# Substitutions in a minibinder against an L7Ae family protein

The target is a bacterial ribosomal protein of the L7Ae family.

Target sequence: MLSELKNGPKVAGVKQTKRAIGDGRAVRVFLAKDADPRVTEPVEELCREKGIAVEHVPAMKELGAACGIAVGSAVAALVH

Starting binder sequence: SPPYFDFTDAELEIIVPQFVDLAREGRVTAEVKRFARDVLAMVEASDDAELRRRGRRALERVLAQ

Predicted starting complex, target first:
């Protein structure tokens, strides 16, 4: 849920999300439905391969706001 | 805690136009400017000259408000 992302440790962007997945730190990955699928689909496939939970959110603006950044984001992750 | 972020060129192509929209809407806050400075550094580090040119133009416009 986006509320966990707002209040918890997180990363934003493809590079940091992939790193968190590889490090075993990713709890859940969030992908924006209105983002370019060329950005989101490779991340989703990696999550499937690694067994990481994925939540699809309606818009990049919602995801960006949950991360505390000033613009929409295509990808983010809740980490531990 | 604040997010760690580091964007690819493909993500920058999505993010930079949003700054143009914010500037056009008159919605450039101090927080927007702080974020724009971080994104500008990423744009300037890109090997893509066209992305650097477009991103620099957009982000400097935001920072000038």
């Amino acid at each position: 849920m986006l509320s966990e992302l707002k209040n918890g440790p997180k990363v934003a962007g493809v590079k940091q999300t992939k790193r968190a997945i590889g490090d075993g730190r990713a709890v859940r990955v969030f992908l924006a439905k209105d983002a370019d699928p060329r950005v989101t689909e490779p991340v989703e496939e990696l999550c499937r391969e690694k067994g990481i939970a994925v939540e699809h959110v309606p818009a990049m603006k919602e995801l960006g706001a949950a991360c505390g950044i000033a613009v929409g984001s295509a990808v983010a992750a809740l980490v531990h | 805690s604040p997010p760690y972020f580091d964007f690819t060129d493909a993500e920058l192509e999505i993010i930079v136009p949003q700054f143009v929209d914010l500037a056009r809407e008159g919605r450039v806050t101090a927080e927007v400017k702080r974020f724009a400075r971080d994104v500008l550094a990423m744009v300037e580090a890109s090997d893509d000259a066209e992305l650097r040119r477009r991103g620099r133009r957009a982000l400097e416009r935001v920072l000038a408000q």

All structures and effects on binding described here are computed predictions, not measurements.

## Variant 1

What does Pro3Ile do in the binder's N-terminal loop?

Prediction: Affinity is essentially unchanged. Pro3 has no consistent partner, whereas isoleucine reaches target Lys10 and Cys67, to no evident benefit. The starting design remains the parent, the best design so far and the basis for comparison.

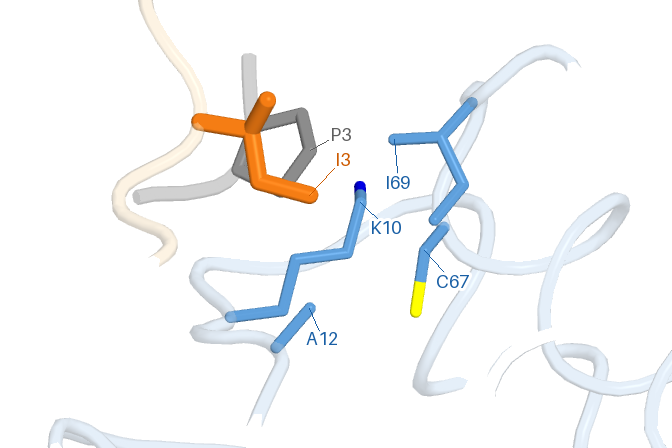
Pro3Ile, with the old side chain gray, the new one orange, and target residues including Lys10 and Cys67 blue. Here and below, any dashes link polar atoms that lie close in one sampled model; the text goes by what most predictions agree on, which may be fewer bonds.

## Variant 2

How does the same loop respond to Asp6Val/Phe7Tyr?

Prediction: Affinity falls, and the binder cannot be placed reliably. In the parent, Asp6 lies against target Lys15 and Gln16, forming a salt bridge with the lysine, and Phe7 covers target Gly13. Either the lost charge or the added hydroxyl could be responsible.

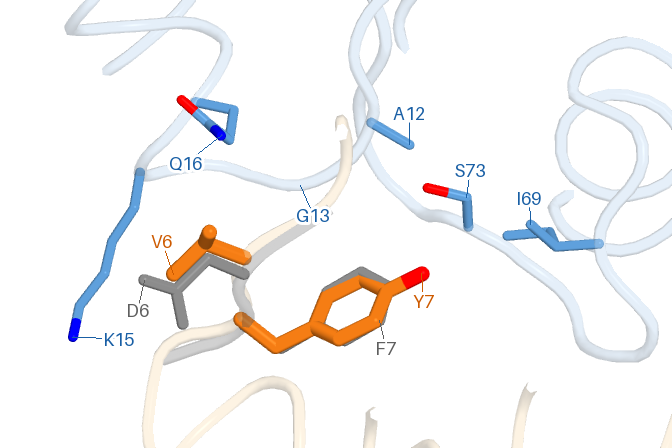
Asp6Val/Phe7Tyr beside target Gly13, Lys15 and Gln16.

## Variant 3

What follows from Pro3Tyr/Glu11Trp, in the binder's loop and first helix?

Prediction: Affinity falls steeply, with no dependable binding position. The parent's Glu11 fits against target Gly13 and Val14 and hydrogen-bonds to the Val14 backbone. Bulky tryptophan probably cannot replace that carboxylate, although Tyr3 may share the blame.

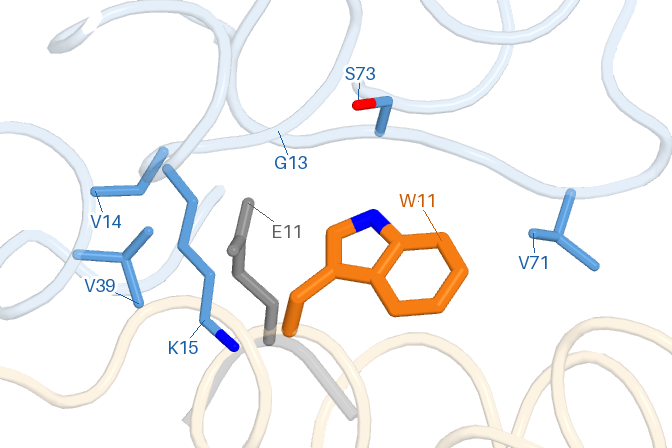
Glu11Trp overlaid on the parent's pose, near target Gly13, Val14 and Val39.

## Variant 4

What happens with Tyr4Asn/Phe5Tyr in the binder's loop?

Prediction: Affinity rises, and this variant becomes the parent. Asn4 gives up tyrosine's contact with target Val11 but keeps the main-chain hydrogen bond to target Ala12. Tyr5 touches target Ile69 as well as Ala12, which Phe5 already reached. This comparison cannot divide the credit between the substitutions.

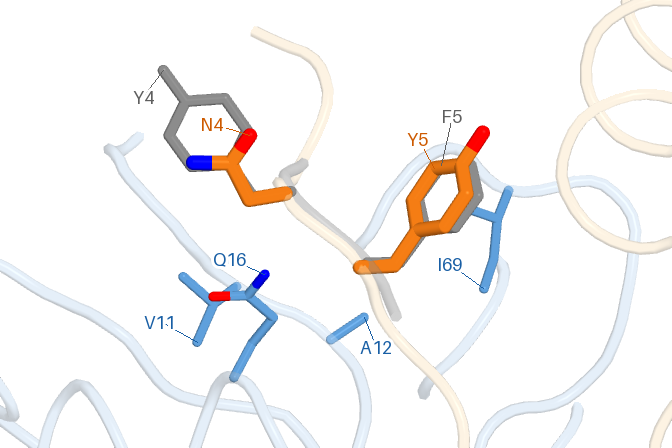
Tyr4Asn/Phe5Tyr with target Val11, Ala12 and Ile69.

## Variant 5

What is the effect of Glu11Val in the binder's first helix?

Prediction: There is a large fall in affinity, and no trustworthy complex emerges. Valine's side chain cannot reproduce glutamate's hydrogen bond to the backbone of target Val14. With nothing else changed, this suggests that Glu11 anchors the binder.

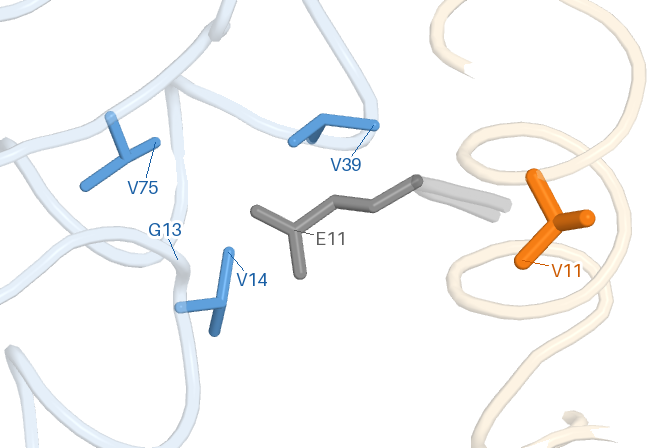
Glu11Val superimposed on the parent's pose, beside target Gly13 and Val14.

## Variant 6

How does Phe35Trp fare in the binder's second helix?

Prediction: Affinity falls sharply. Phe35 rests on target Ile69, Ala70 and Val71, while tryptophan loses Val71. The larger ring may fit this target loop poorly, and new packing between binder Gln18 and target Gly72 does not compensate.

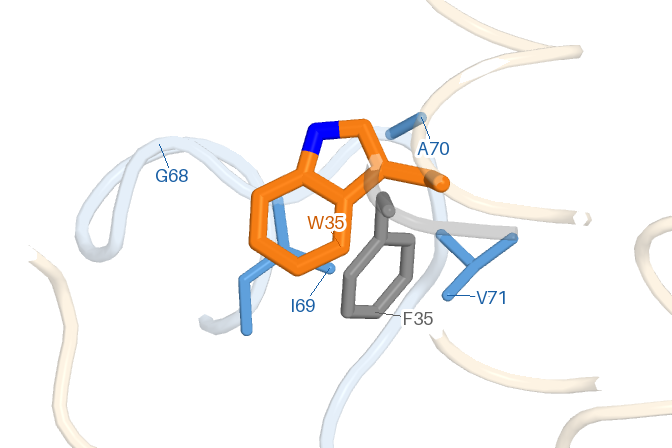
Phe35Trp alongside target Ile69, Ala70 and Val71.

## Variant 7

What comes of Glu11Thr/Leu22Phe, both in the binder's first helix?

Prediction: Affinity falls a long way, and the binder's placement becomes uncertain. Threonine can hydrogen-bond but is probably too short to reach the target's Val14 backbone as Glu11 does. Binder Leu22 only grazes target Ala70 and Val71, and the effect of enlarging it cannot be separated out.

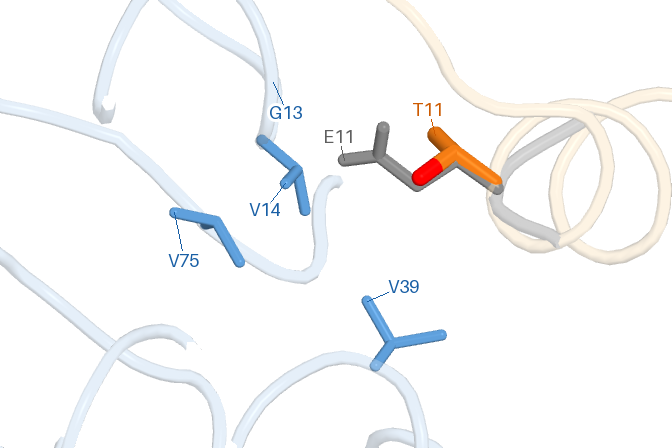
Glu11Thr laid onto the parent's pose, with target Gly13, Val14 and Val39.

## Variant 8

What does Glu31Ala/Phe35Gln change in the binder's second helix?

Prediction: Affinity rises, making this the new parent. Gln35 still touches target Ile69 but trades the ring's other packing for hydrogen bonds to the backbone of target Gly68 and Ala70. Binder Leu22 also settles against Ala70. An amide plausibly suits this exposed backbone, though Glu31Ala may contribute even without a persistent target contact before or after.

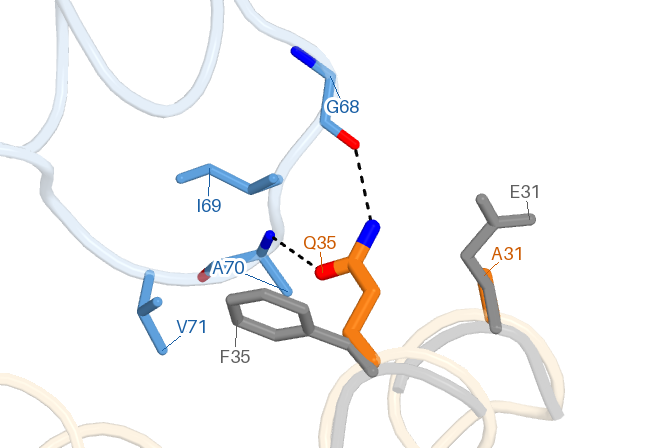
Glu31Ala/Phe35Gln with target Gly68, Ile69 and Ala70.

## Variant 9

Where does Tyr5Phe/Phe7Pro, in the loop, leave the binder?

Prediction: Affinity falls heavily, leaving no reliable model of the complex. The parent's Tyr5 contacts target Ala12 and Ile69, and its Phe7 lies over target Gly13. Proline removes that aromatic cover and restricts the backbone, which may compound the loss of the tyrosine hydroxyl.

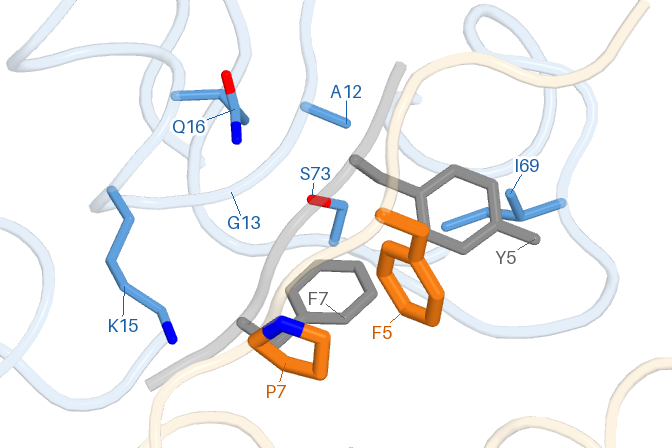
Tyr5Phe/Phe7Pro near target Ala12, Gly13 and Ile69.

## Variant 10

What does the binder substitution Tyr5Phe do alone?

Prediction: Affinity falls. Both rings lie against target Ala12 and Ile69, so the contacts do not explain the difference. The comparison nevertheless favors the hydroxyl and supports a role for Tyr5 in variant 4.

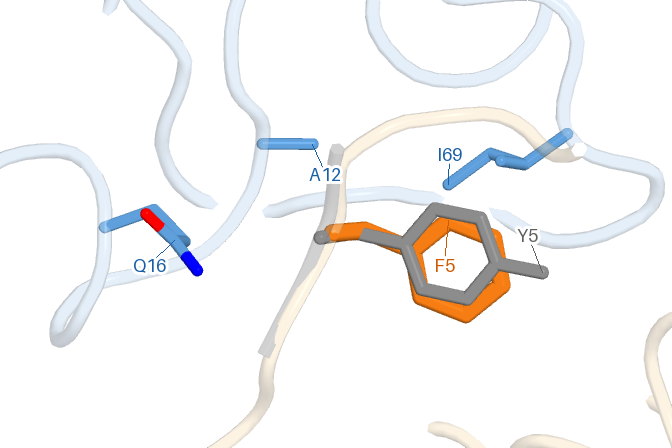
Tyr5Phe among target Ala12, Gln16 and Ile69.

## Variant 11

How does Phe19Tyr/Gln35Asn, spanning both binder helices, compare with the parent?

Prediction: Affinity falls far below the parent's. Either ring at position 19 meets target Val71. Asn35 touches target Ile69 and Ala70 and keeps the Ala70 hydrogen bond, but loses the bond to Gly68, perhaps because it is shorter. Tyr19 may also carry a cost.

Elsewhere, binder Asp6 loses its main-chain bond to target Ala12, and binder Leu22 leaves Ala70. New contacts from binder Ser1 to target Lys10, and from binder Pro3 to Lys10 and Cys67, do not make up the difference.

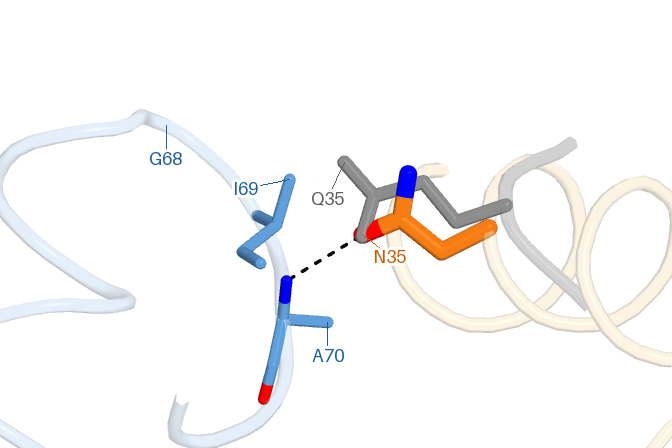
Gln35Asn beside target Gly68, Ile69 and Ala70.

## Variant 12

What if the binder carries Tyr5Phe/Gln35Phe?

Prediction: The result is a fall in affinity. Phe35 contacts target Ile69 and Val71 without glutamine's hydrogen bonds, Phe5 keeps target Ala12 but loses Ile69, and binder Leu22 parts from target Ala70. Since Tyr5Phe is unfavorable alone, the share due to Gln35Phe is unclear.

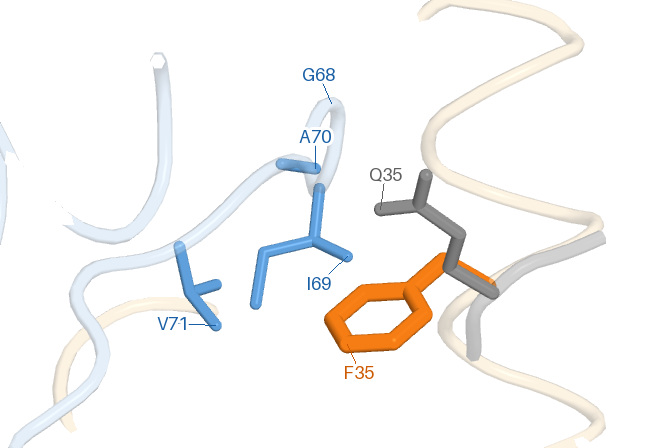
Gln35Phe with the target loop from Gly68 to Val71.

## Variant 13

What results from Tyr5Ile/Ala10Ile, in the binder's loop and first helix?

Prediction: Affinity falls with this pair. Ile5 retains target Ile69 but loses Ala12, while Ile10 presses on target Val39, which alanine hardly reaches. Losing the tyrosine may outweigh any benefit at position 10, but neither substitution is tested alone.

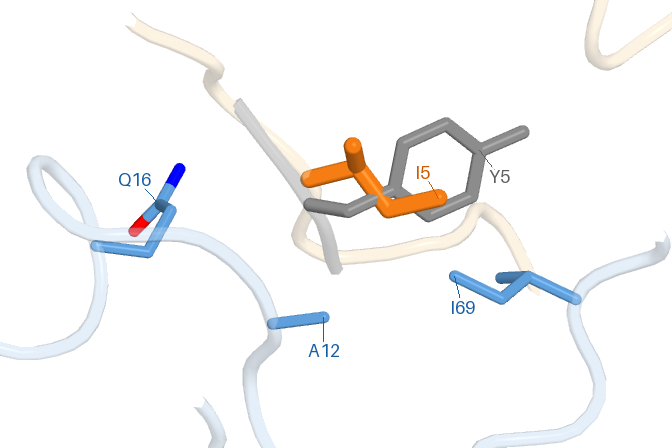
Tyr5Ile near target Ala12 and Ile69.

## Variant 14

How does the binder's first helix take Gln18Ser?

Prediction: Affinity falls. Serine preserves the contact with target Val71 but not the hydrogen bond to the backbone of target Gly72. Glutamine's length appears necessary to carry a polar group that far.

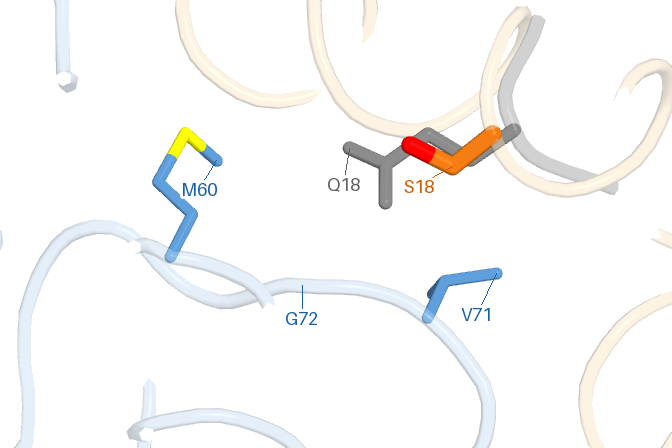
Gln18Ser with target Met60, Val71 and Gly72.

## Variant 15

What about Glu11Thr/Leu22Trp in the same helix?

Prediction: Affinity falls greatly, and the binder has no well-defined placement. The parent's Glu11 contacts target Gly13, Val14 and Val39, and its Leu22 rests on target Ala70. Tryptophan might crowd the latter site, but losing glutamate's bond to the Val14 backbone could suffice, as variant 5 suggests.

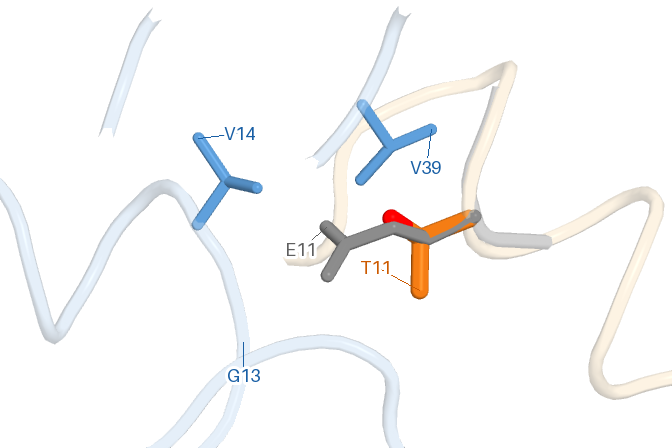
Glu11Thr mapped onto the parent's pose, near target Gly13, Val14 and Val39.

## Variant 16

What does Ala10Leu do in the binder's first helix?

Prediction: Affinity rises sharply, and the variant takes over as parent. Where alanine only brushes target Val39, leucine lies against both Arg38 and Val39. It probably buries more nonpolar surface on this target helix, including arginine's hydrocarbon stem. The gain comes despite loss of the salt bridge between binder Asp6 and target Lys15.

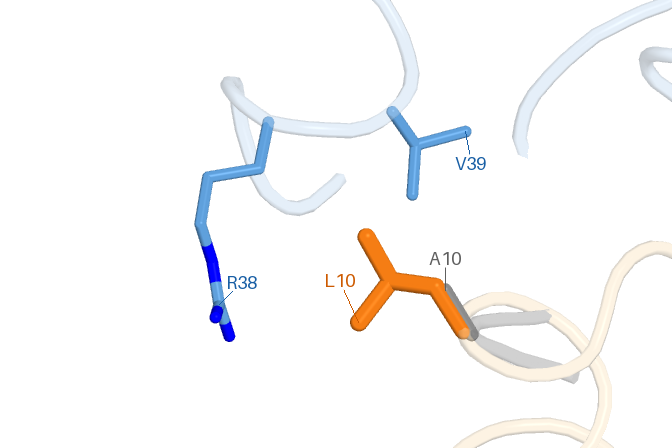
Ala10Leu beside target Arg38 and Val39.

## Variant 17

How does the binder fare with Tyr5Val/Gln35Ser?

Prediction: A steep fall in affinity follows. Both smaller residues lose target Ile69. Val5 still touches target Ala12, and Ser35 bonds to the backbone of target Ala70 but not Gly68, so reduced reach is a likely cause. Binder Val32 replaces Leu22 against Ala70, and binder Asp6 regains its salt bridge to target Lys15, without offsetting the loss.

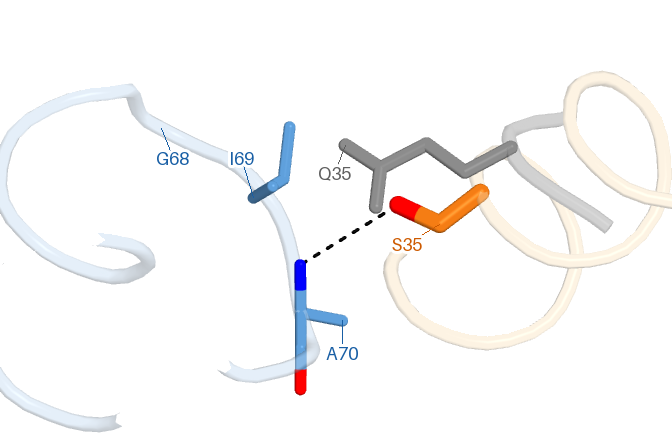
Gln35Ser alongside target Gly68, Ile69 and Ala70.

## Variant 18

What is the effect of Phe7His in the binder's loop?

Prediction: Affinity falls by a wide margin. Phe7 covers target Gly13, whereas histidine only skims Gly13 and Lys15. Glycine leaves the backbone accessible, and a smaller, more polar ring probably covers it less well. Added packing of binder Gln35 against target Ala70 does not compensate.

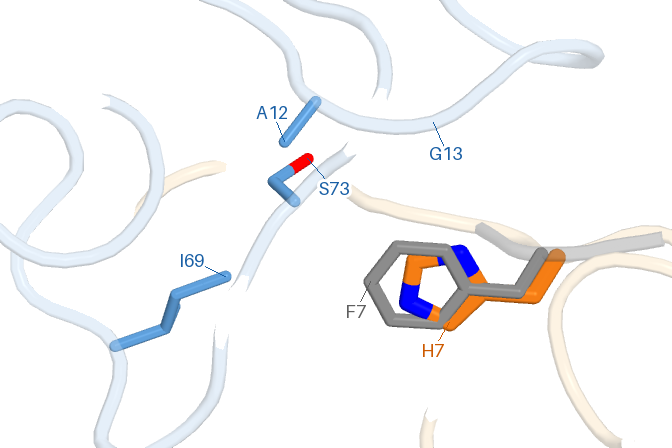
Phe7His among target Ala12, Gly13, Ile69 and Ser73.

## What does this target want from a binder?

The best design overall is variant 16, which carries Tyr4Asn/Phe5Tyr/Ala10Leu/Glu31Ala/Phe35Gln. Its predicted affinity is far above that of the starting design, and its interface is modelled with confidence.

Final binder sequence: SPPNYDFTDLELEIIVPQFVDLAREGRVTAAVKRQARDVLAMVEASDDAELRRRGRRALERVLAQ

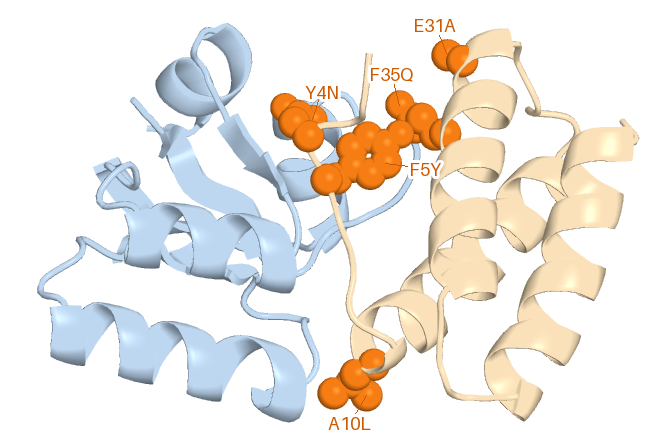
The final complex, with the target pale blue, the binder pale orange, and side chains that differ from the start as orange spheres.

The predictions favor polar side chains long enough to hydrogen-bond to the target's backbone: binder Glu11 to Val14, binder Gln18 to Gly72, and binder Gln35 to Gly68 and Ala70. The case is strongest for Glu11, since every variant lacking it loses much of its predicted affinity. The evidence for Gln35 comes only from paired substitutions.

Around these bonds, they favor well-fitted packing: tyrosine at binder position 5 against target Ala12 and Ile69, phenylalanine at 7 over target Gly13, and leucine at 10 against target Arg38 and Val39. In the final model, binder Asn4 and Asp6 also pair their backbones with target Ala12. The binder's first helix adds Ile14 on target Met60, Ile15 and Phe19 on target Val71, and Leu22 on target Ala70.

The predictions argue against shortening the backbone-binding side chains, removing the Tyr5 hydroxyl, replacing Phe7, or putting tryptophan at position 35. Extra contacts at the binder's N-terminus bring no evident gain, and the best design does without the salt bridge to target Lys15.